# Fitting a minibinder to a protein adenylyltransferase

This site on a protein adenylyltransferase poses a mixed chemical problem. A helix presents leucines and an alanine close to several glutamates, and the neighbouring strand and loop add further charged groups. A binder has to cover greasy surface without leaving those charges cut off from water and unpaired.

Target sequence: MNPLIVSREKKIEEFCKKWNVRELLVFGSALRADFRPESDIDIIVDFKPGSVHTLLHLAKMEEELERVFGRRIDLITRKAIEQSRNHIRKKTILSTMVPVYVA

Starting minibinder, 93 residues: MARELVEEAKKALEEGDKIRFIEVLIEIGKSLEAMRLLAQNYNEMWEKNPERKDMLSLARAVHIAYDNGVAESIIKELEGELEKEKERVRRNQ

A model of the two together, with the target as the first chain:
Amino acid sequence: MNPLIVSREKKIEEFCKKWNVRELLVFGSALRADFRPESDIDIIVDFKPGSVHTLLHLAKMEEELERVFGRRIDLITRKAIEQSRNHIRKKTILSTMVPVYVA
Amino acid sequence: MARELVEEAKKALEEGDKIRFIEVLIEIGKSLEAMRLLAQNYNEMWEKNPERKDMLSLARAVHIAYDNGVAESIIKELEGELEKEKERVRRNQ
């Protein structure tokens, strides 16, 4: 697991409890050897059943995660990935993503 | 048209004209091309106007709507924010 993620485990847990997150996952460069200190972190959020979040809530979540990790975050919901018409990207993300928090 | 909308958003952001900014963001939300172009310009907008956090948060929500494929939802949310801001301005007059 990327040391950046392991060192922030407690803050990630607090974030996920606050926002009713069932699972938080990482994909993309954060999982690869070419990850750089300035690289963005691609994060997938999977909410607990029955949770409703506005797009402004997602914007606040992204801002909070940026403070947690000290870098830019690209946040996308699991629902959006599963509904994506870009089937190649969808398949790649779903087959390579790694959970970093499970409720 | 997409370029003109994004330039209007940048101008409103620089001037701190939140009502105009939200109005332009609503028009941007009607076009995937305009939403994509706004997303491409977000870093510059943030770098040039870091003090305009509430307005930048609205632009971030448009970016998220584009990434998540939910353009209809962002228009409704922005319309709600527009009404809130108009009411705030009336109360302060």

All structures and binding outcomes here are computed predictions, not measurements. Each mutant is made from, and compared with, the best design so far, which I call the baseline.

## E77K

Binder Glu77, in helix 5, becomes lysine. The starting design has no reliable pose, so the glutamate has no assignable contacts. By the model's reckoning, E77K is a weaker binder than the baseline. It cannot be placed reliably either, leaving no structural explanation.

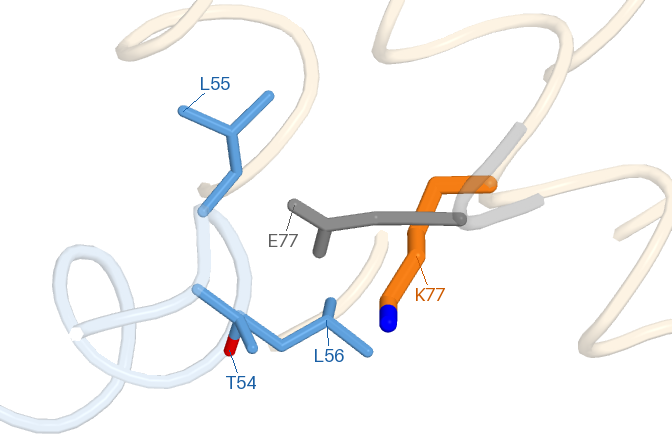
E77K, with the old side chain gray, the new one orange, and target Thr54, Leu55 and Leu56 blue. These views use one predicted model apiece and draw its polar contacts as dashes; the text goes by what most predictions agree on, which may be fewer bonds.

## S57L

Binder Ser57, in helix 4 and likewise without assignable contacts, becomes leucine. Predicted affinity rises greatly, and this becomes the baseline. Leu57 rests against target Ala59 and Lys60, probably supplying a hydrophobic anchor that serine cannot.

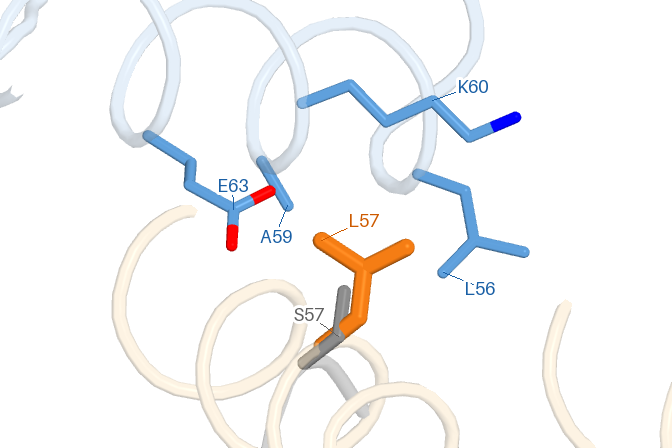
S57L beside target Leu56, Ala59, Lys60 and Glu63.

## L57Y

Tyrosine replaces binder Leu57, which lies against target Ala59 and Lys60. The computed outcome is negative for binding. Tyr57 keeps those contacts and reaches target Leu56, hydrogen bonding to its backbone, but binder Ala61 loses target Leu55. The larger ring may disturb how helix 4 sits.

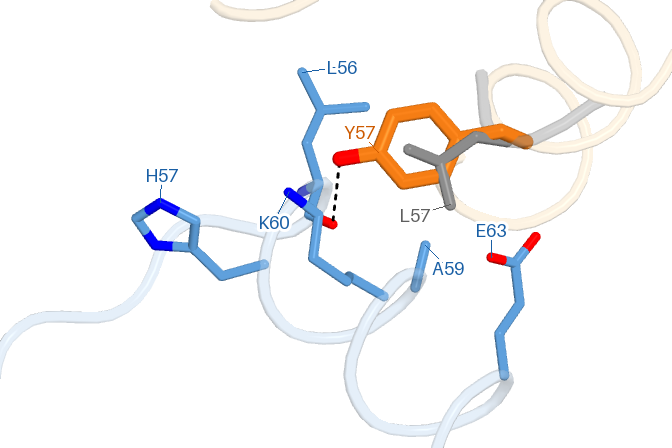
L57Y beside target Leu56, His57, Ala59, Lys60 and Glu63.

## R60T

Binder Arg60, in helix 4, touches target Ala59 and Glu63 and forms salt bridges with target Glu62 and Glu66. With threonine there, the model predicts a weaker binder. Thr60 retains only the Ala59 contact, so lost charge pairing is the likely cost.

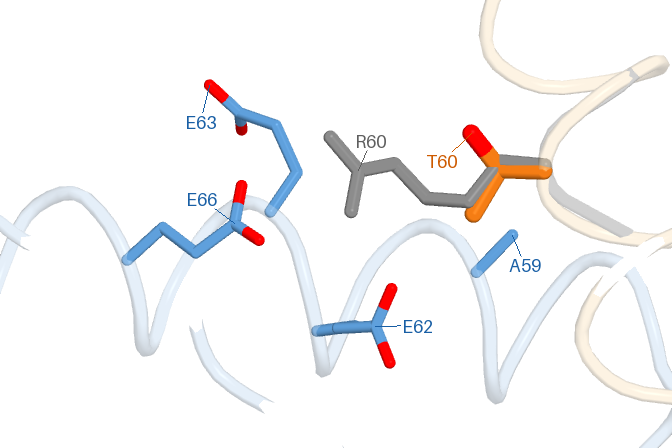
R60T with target Ala59, Glu62, Glu63 and Glu66.

## H63K

Binder His63, in helix 4, only grazes target Arg72 and is changed to lysine. Predicted affinity increases sharply, so H63K joins S57L in the baseline. Lys63 forms a salt bridge with target Glu62, and binder Asn43 gains contact with target Arg72. A flexible, reliably positive side chain probably suits this acidic patch better than a mostly neutral histidine.

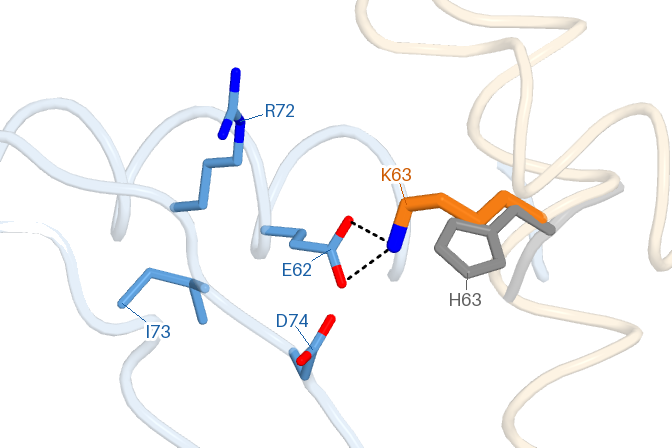
H63K with target Glu62, Arg72, Ile73 and Asp74.

## I74W

Tryptophan replaces binder Ile74, which meets target Leu55 from helix 5. The calculation comes out unfavorable for binding. Trp74 still touches that leucine, but binder Ala61 loses target Leu56, suggesting that the bulk disrupts nearby packing.

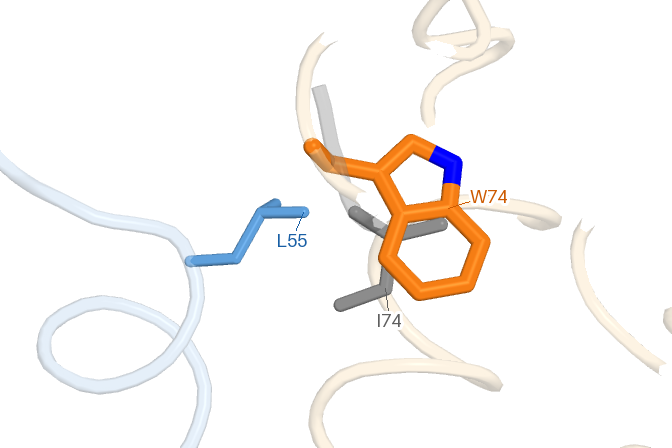
I74W beside target Leu55.

## A65Y

Binder Ala65, in helix 4, also touches target Leu55 and here becomes tyrosine. The model rates this a far weaker binder. Tyr65 keeps the contact, while binder Asn43 loses its hydrogen bond to target Arg72. A ring in a space suited to a methyl group may shift the whole binder.

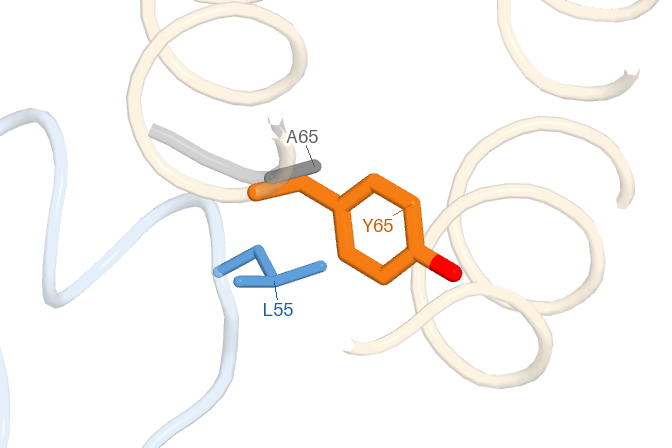
A65Y beside target Leu55.

## N43E/L57Q/E77I

In the baseline, binder Asn43 in helix 3 hydrogen bonds to target Arg72, and binder Leu57 covers target Ala59 and Lys60. Binder Glu77 lies against target Thr54 and Leu55 and hydrogen bonds to the backbone of target Leu55 and Leu56. With glutamate, glutamine and isoleucine in their respective places, predicted affinity falls steeply.

Glu43 forms a salt bridge with target Arg72, and Gln57 trades its packing for a hydrogen bond to target Glu63. Ile77 touches target Leu55 and Leu56, but its side chain cannot hydrogen bond. The losses plausibly outweigh the new polar contacts, though no single mutation can be blamed.

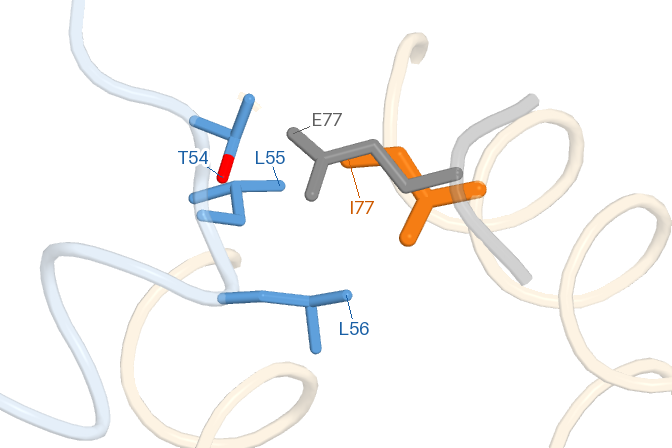
E77I with target Thr54, Leu55 and Leu56.

## R52Y

Binder Arg52, a loop residue with no lasting target contact, becomes tyrosine. The computed outcome is essentially flat for binding, and the baseline stays. Tyr52 does not engage the target either, which probably explains the indifference.

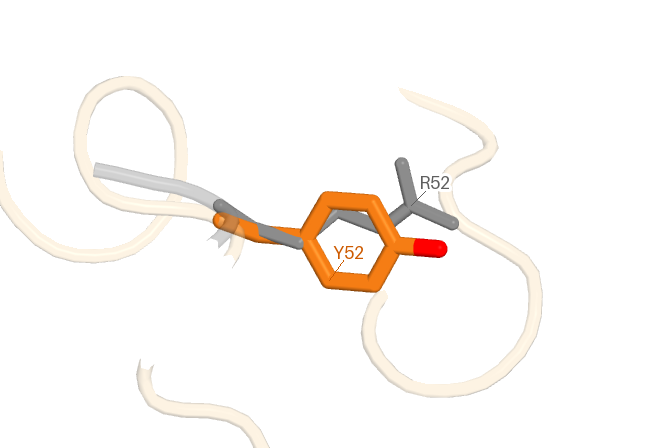
R52Y, with no target residue near enough to draw.

## I64F/E77M/E81L

Binder Ile64, in helix 4, sits against target Leu58, Ala59 and Glu62. In helix 5, Glu77 holds the backbone of target Leu55 and Leu56, and Glu81 touches target Leu56. Changing them to phenylalanine, methionine and leucine gives, by the model's estimate, a much weaker binder. No dependable pose remains. Crowding at position 64 and lost hydrogen bonds at 77 are possible causes, but there are no contacts to check.

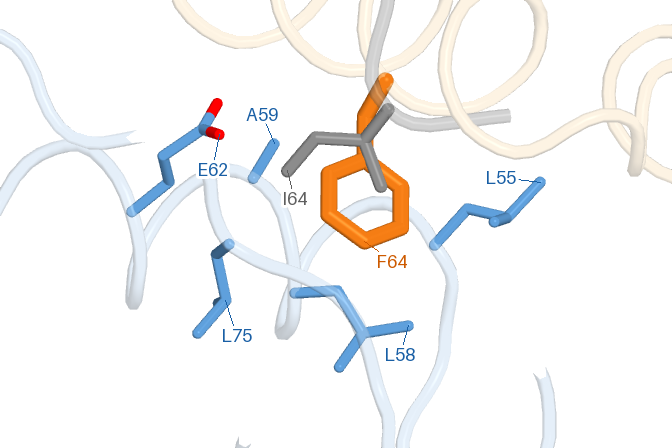
I64F with target Leu55, Leu58, Ala59, Glu62 and Leu75.

## A61W

Tryptophan replaces binder Ala61, which nestles against target Leu55 and Leu56 from helix 4. Modelled affinity drops far below the baseline. Trp61 keeps only Leu56. Some contacts appear elsewhere, but binder Leu57 and Arg60 both lose target Ala59, as though the indole props the helices apart.

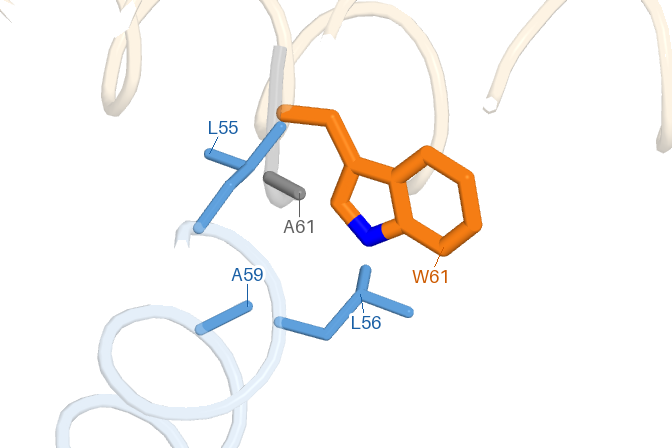
A61W beside target Leu55, Leu56 and Ala59.

## L57N

Binder Leu57, against target Ala59 and Lys60, becomes asparagine. The computed effect on binding is negative. Asn57 hydrogen bonds to target Glu63 but gives up the packing, and binder Asn68 loses its hydrogen bond to the backbone of target Leu75. Asparagine is roughly leucine's shape, so nonpolar character appears to matter here as well as size.

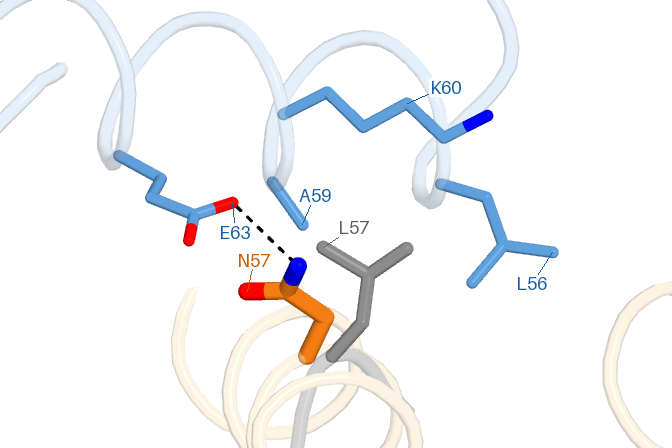
L57N beside target Leu56, Ala59, Lys60 and Glu63.

## R60L

Leucine replaces binder Arg60, the salt-bridge partner of target Glu62 and Glu66. The model judges this a weaker binder. Leu60 touches target Ala59 and Glu62 without pairing any charge, and binder Lys63 also loses its bridge to Glu62. As with threonine, packing alone seems a poor substitute for positive charge.

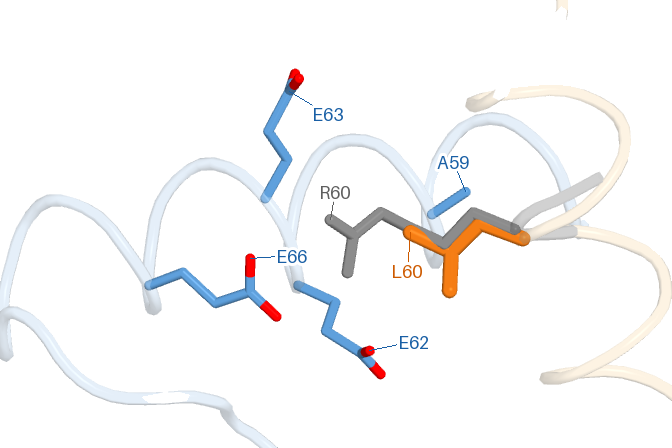
R60L with target Ala59, Glu62, Glu63 and Glu66.

## Y42F/D67L

Binder Tyr42, in helix 3, has no persistent target contact and becomes phenylalanine. Binder Asp67, in helix 4, sits near the similarly charged target Glu62 and Asp74 and becomes leucine. Predicted affinity increases, and both mutations enter the baseline.

Phe42 still makes no regular contact, while Leu67 leans on target Asp74. Binder Lys63 gains a hydrogen bond to the backbone of target Ile73, and binder Asn43 loses its bond to target Arg72. Relief of charge repulsion is a reasonable explanation, but neither mutation is tested alone.

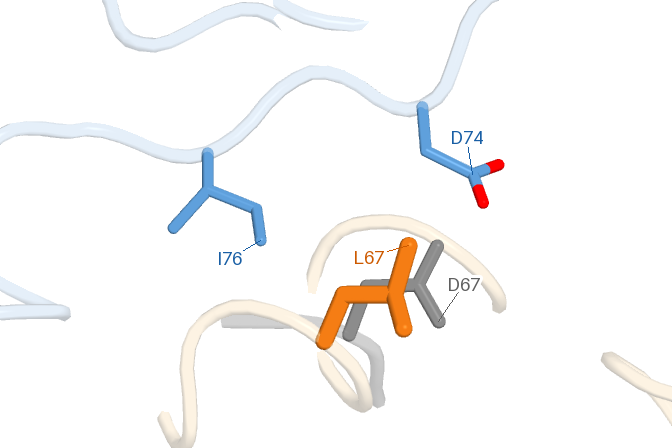
D67L beside target Asp74 and Ile76.

## A61E

Binder Ala61, tucked against target Leu55 and Leu56, becomes glutamate. The computed outcome is strongly negative for binding. Glu61 touches the same leucines, but neighbouring contacts slip, including binder Leu57 with target Ala59 and binder Glu77 with target Thr54. Taken with A61W, this suggests little spare room, and burying a charge probably adds to the cost.

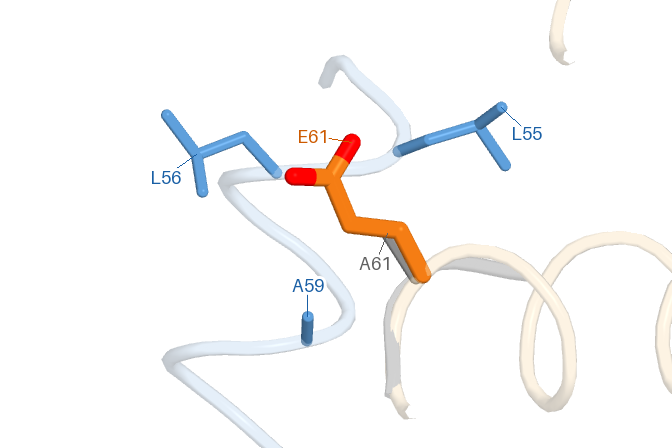
A61E beside target Leu55, Leu56 and Ala59.

## W46E/V70E/S73M

Binder Trp46, in helix 3, only brushes target Glu63. Binder Val70, in a loop, contacts target Leu55, which Ser73 in helix 5 scarcely reaches. The first two become glutamate and the third methionine. By the model's reckoning this is a stronger binder, and it becomes the baseline.

Glu46 forms a salt bridge with target Arg72, although it lies near the acidic target Glu63 and Glu66. Glu70 stays on target Leu55, and Met73 covers target Thr54 and Leu55. Binder Ala61 loses target Leu55, and binder Arg60 now lies near the positive target Arg72. The new pairing and packing may outweigh these drawbacks, but the contributions cannot be separated.

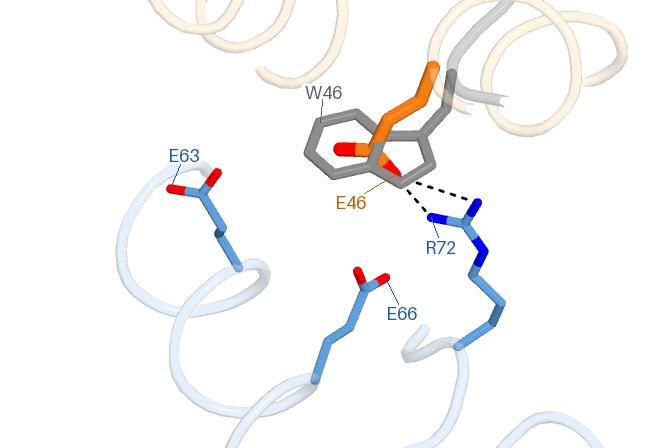
W46E with target Glu63, Glu66 and Arg72.

## What this target wants from a binder

The best design overall carries Y42F/W46E/S57L/H63K/D67L/V70E/S73M. It has a confidently modelled interface and is predicted to bind far better than the start.

Final sequence: MARELVEEAKKALEEGDKIRFIEVLIEIGKSLEAMRLLAQNFNEMEEKNPERKDMLLLARAVKIAYLNGEAEMIIKELEGELEKEKERVRRNQ

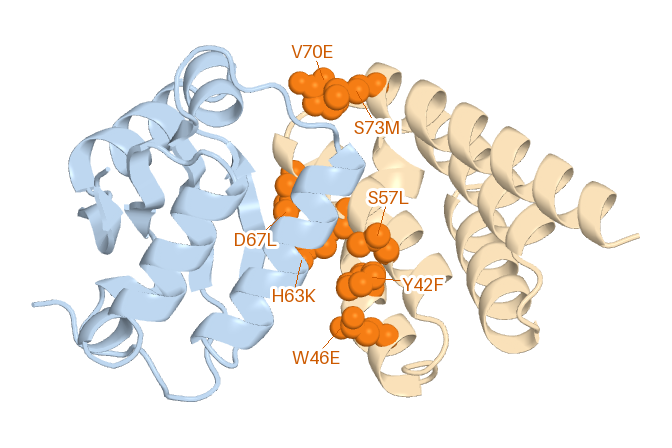
The final complex, with the target pale blue, the binder pale orange, and side chains that differ from the start as orange spheres.

The predictions favor an interface built around binder helix 4. Against the nonpolar face of the target helix, they prefer leucine at binder position 57 and small alanines at 61 and 65, with Ile64 and Ile74 retained. Facing target Glu62, Glu66 and Asp74, they favor long, positive side chains: binder Arg60 and Lys63.

Other features rest on combined mutations or on the modelled structure alone. Binder Glu77 and Asn68 hydrogen bond to the target backbone, binder Glu46 and Glu47 pair with target Arg72, an uncharged Leu67 sits beside target Asp74, and binder Met73 helps cover target Leu55.

On the binder, the predictions argue against large aromatics at 57, 61, 65 and 74, polar residues at 57, glutamate at 61, and giving up the positive charge at 60. An added hydrogen bond does not appear to pay here if it costs close nonpolar packing.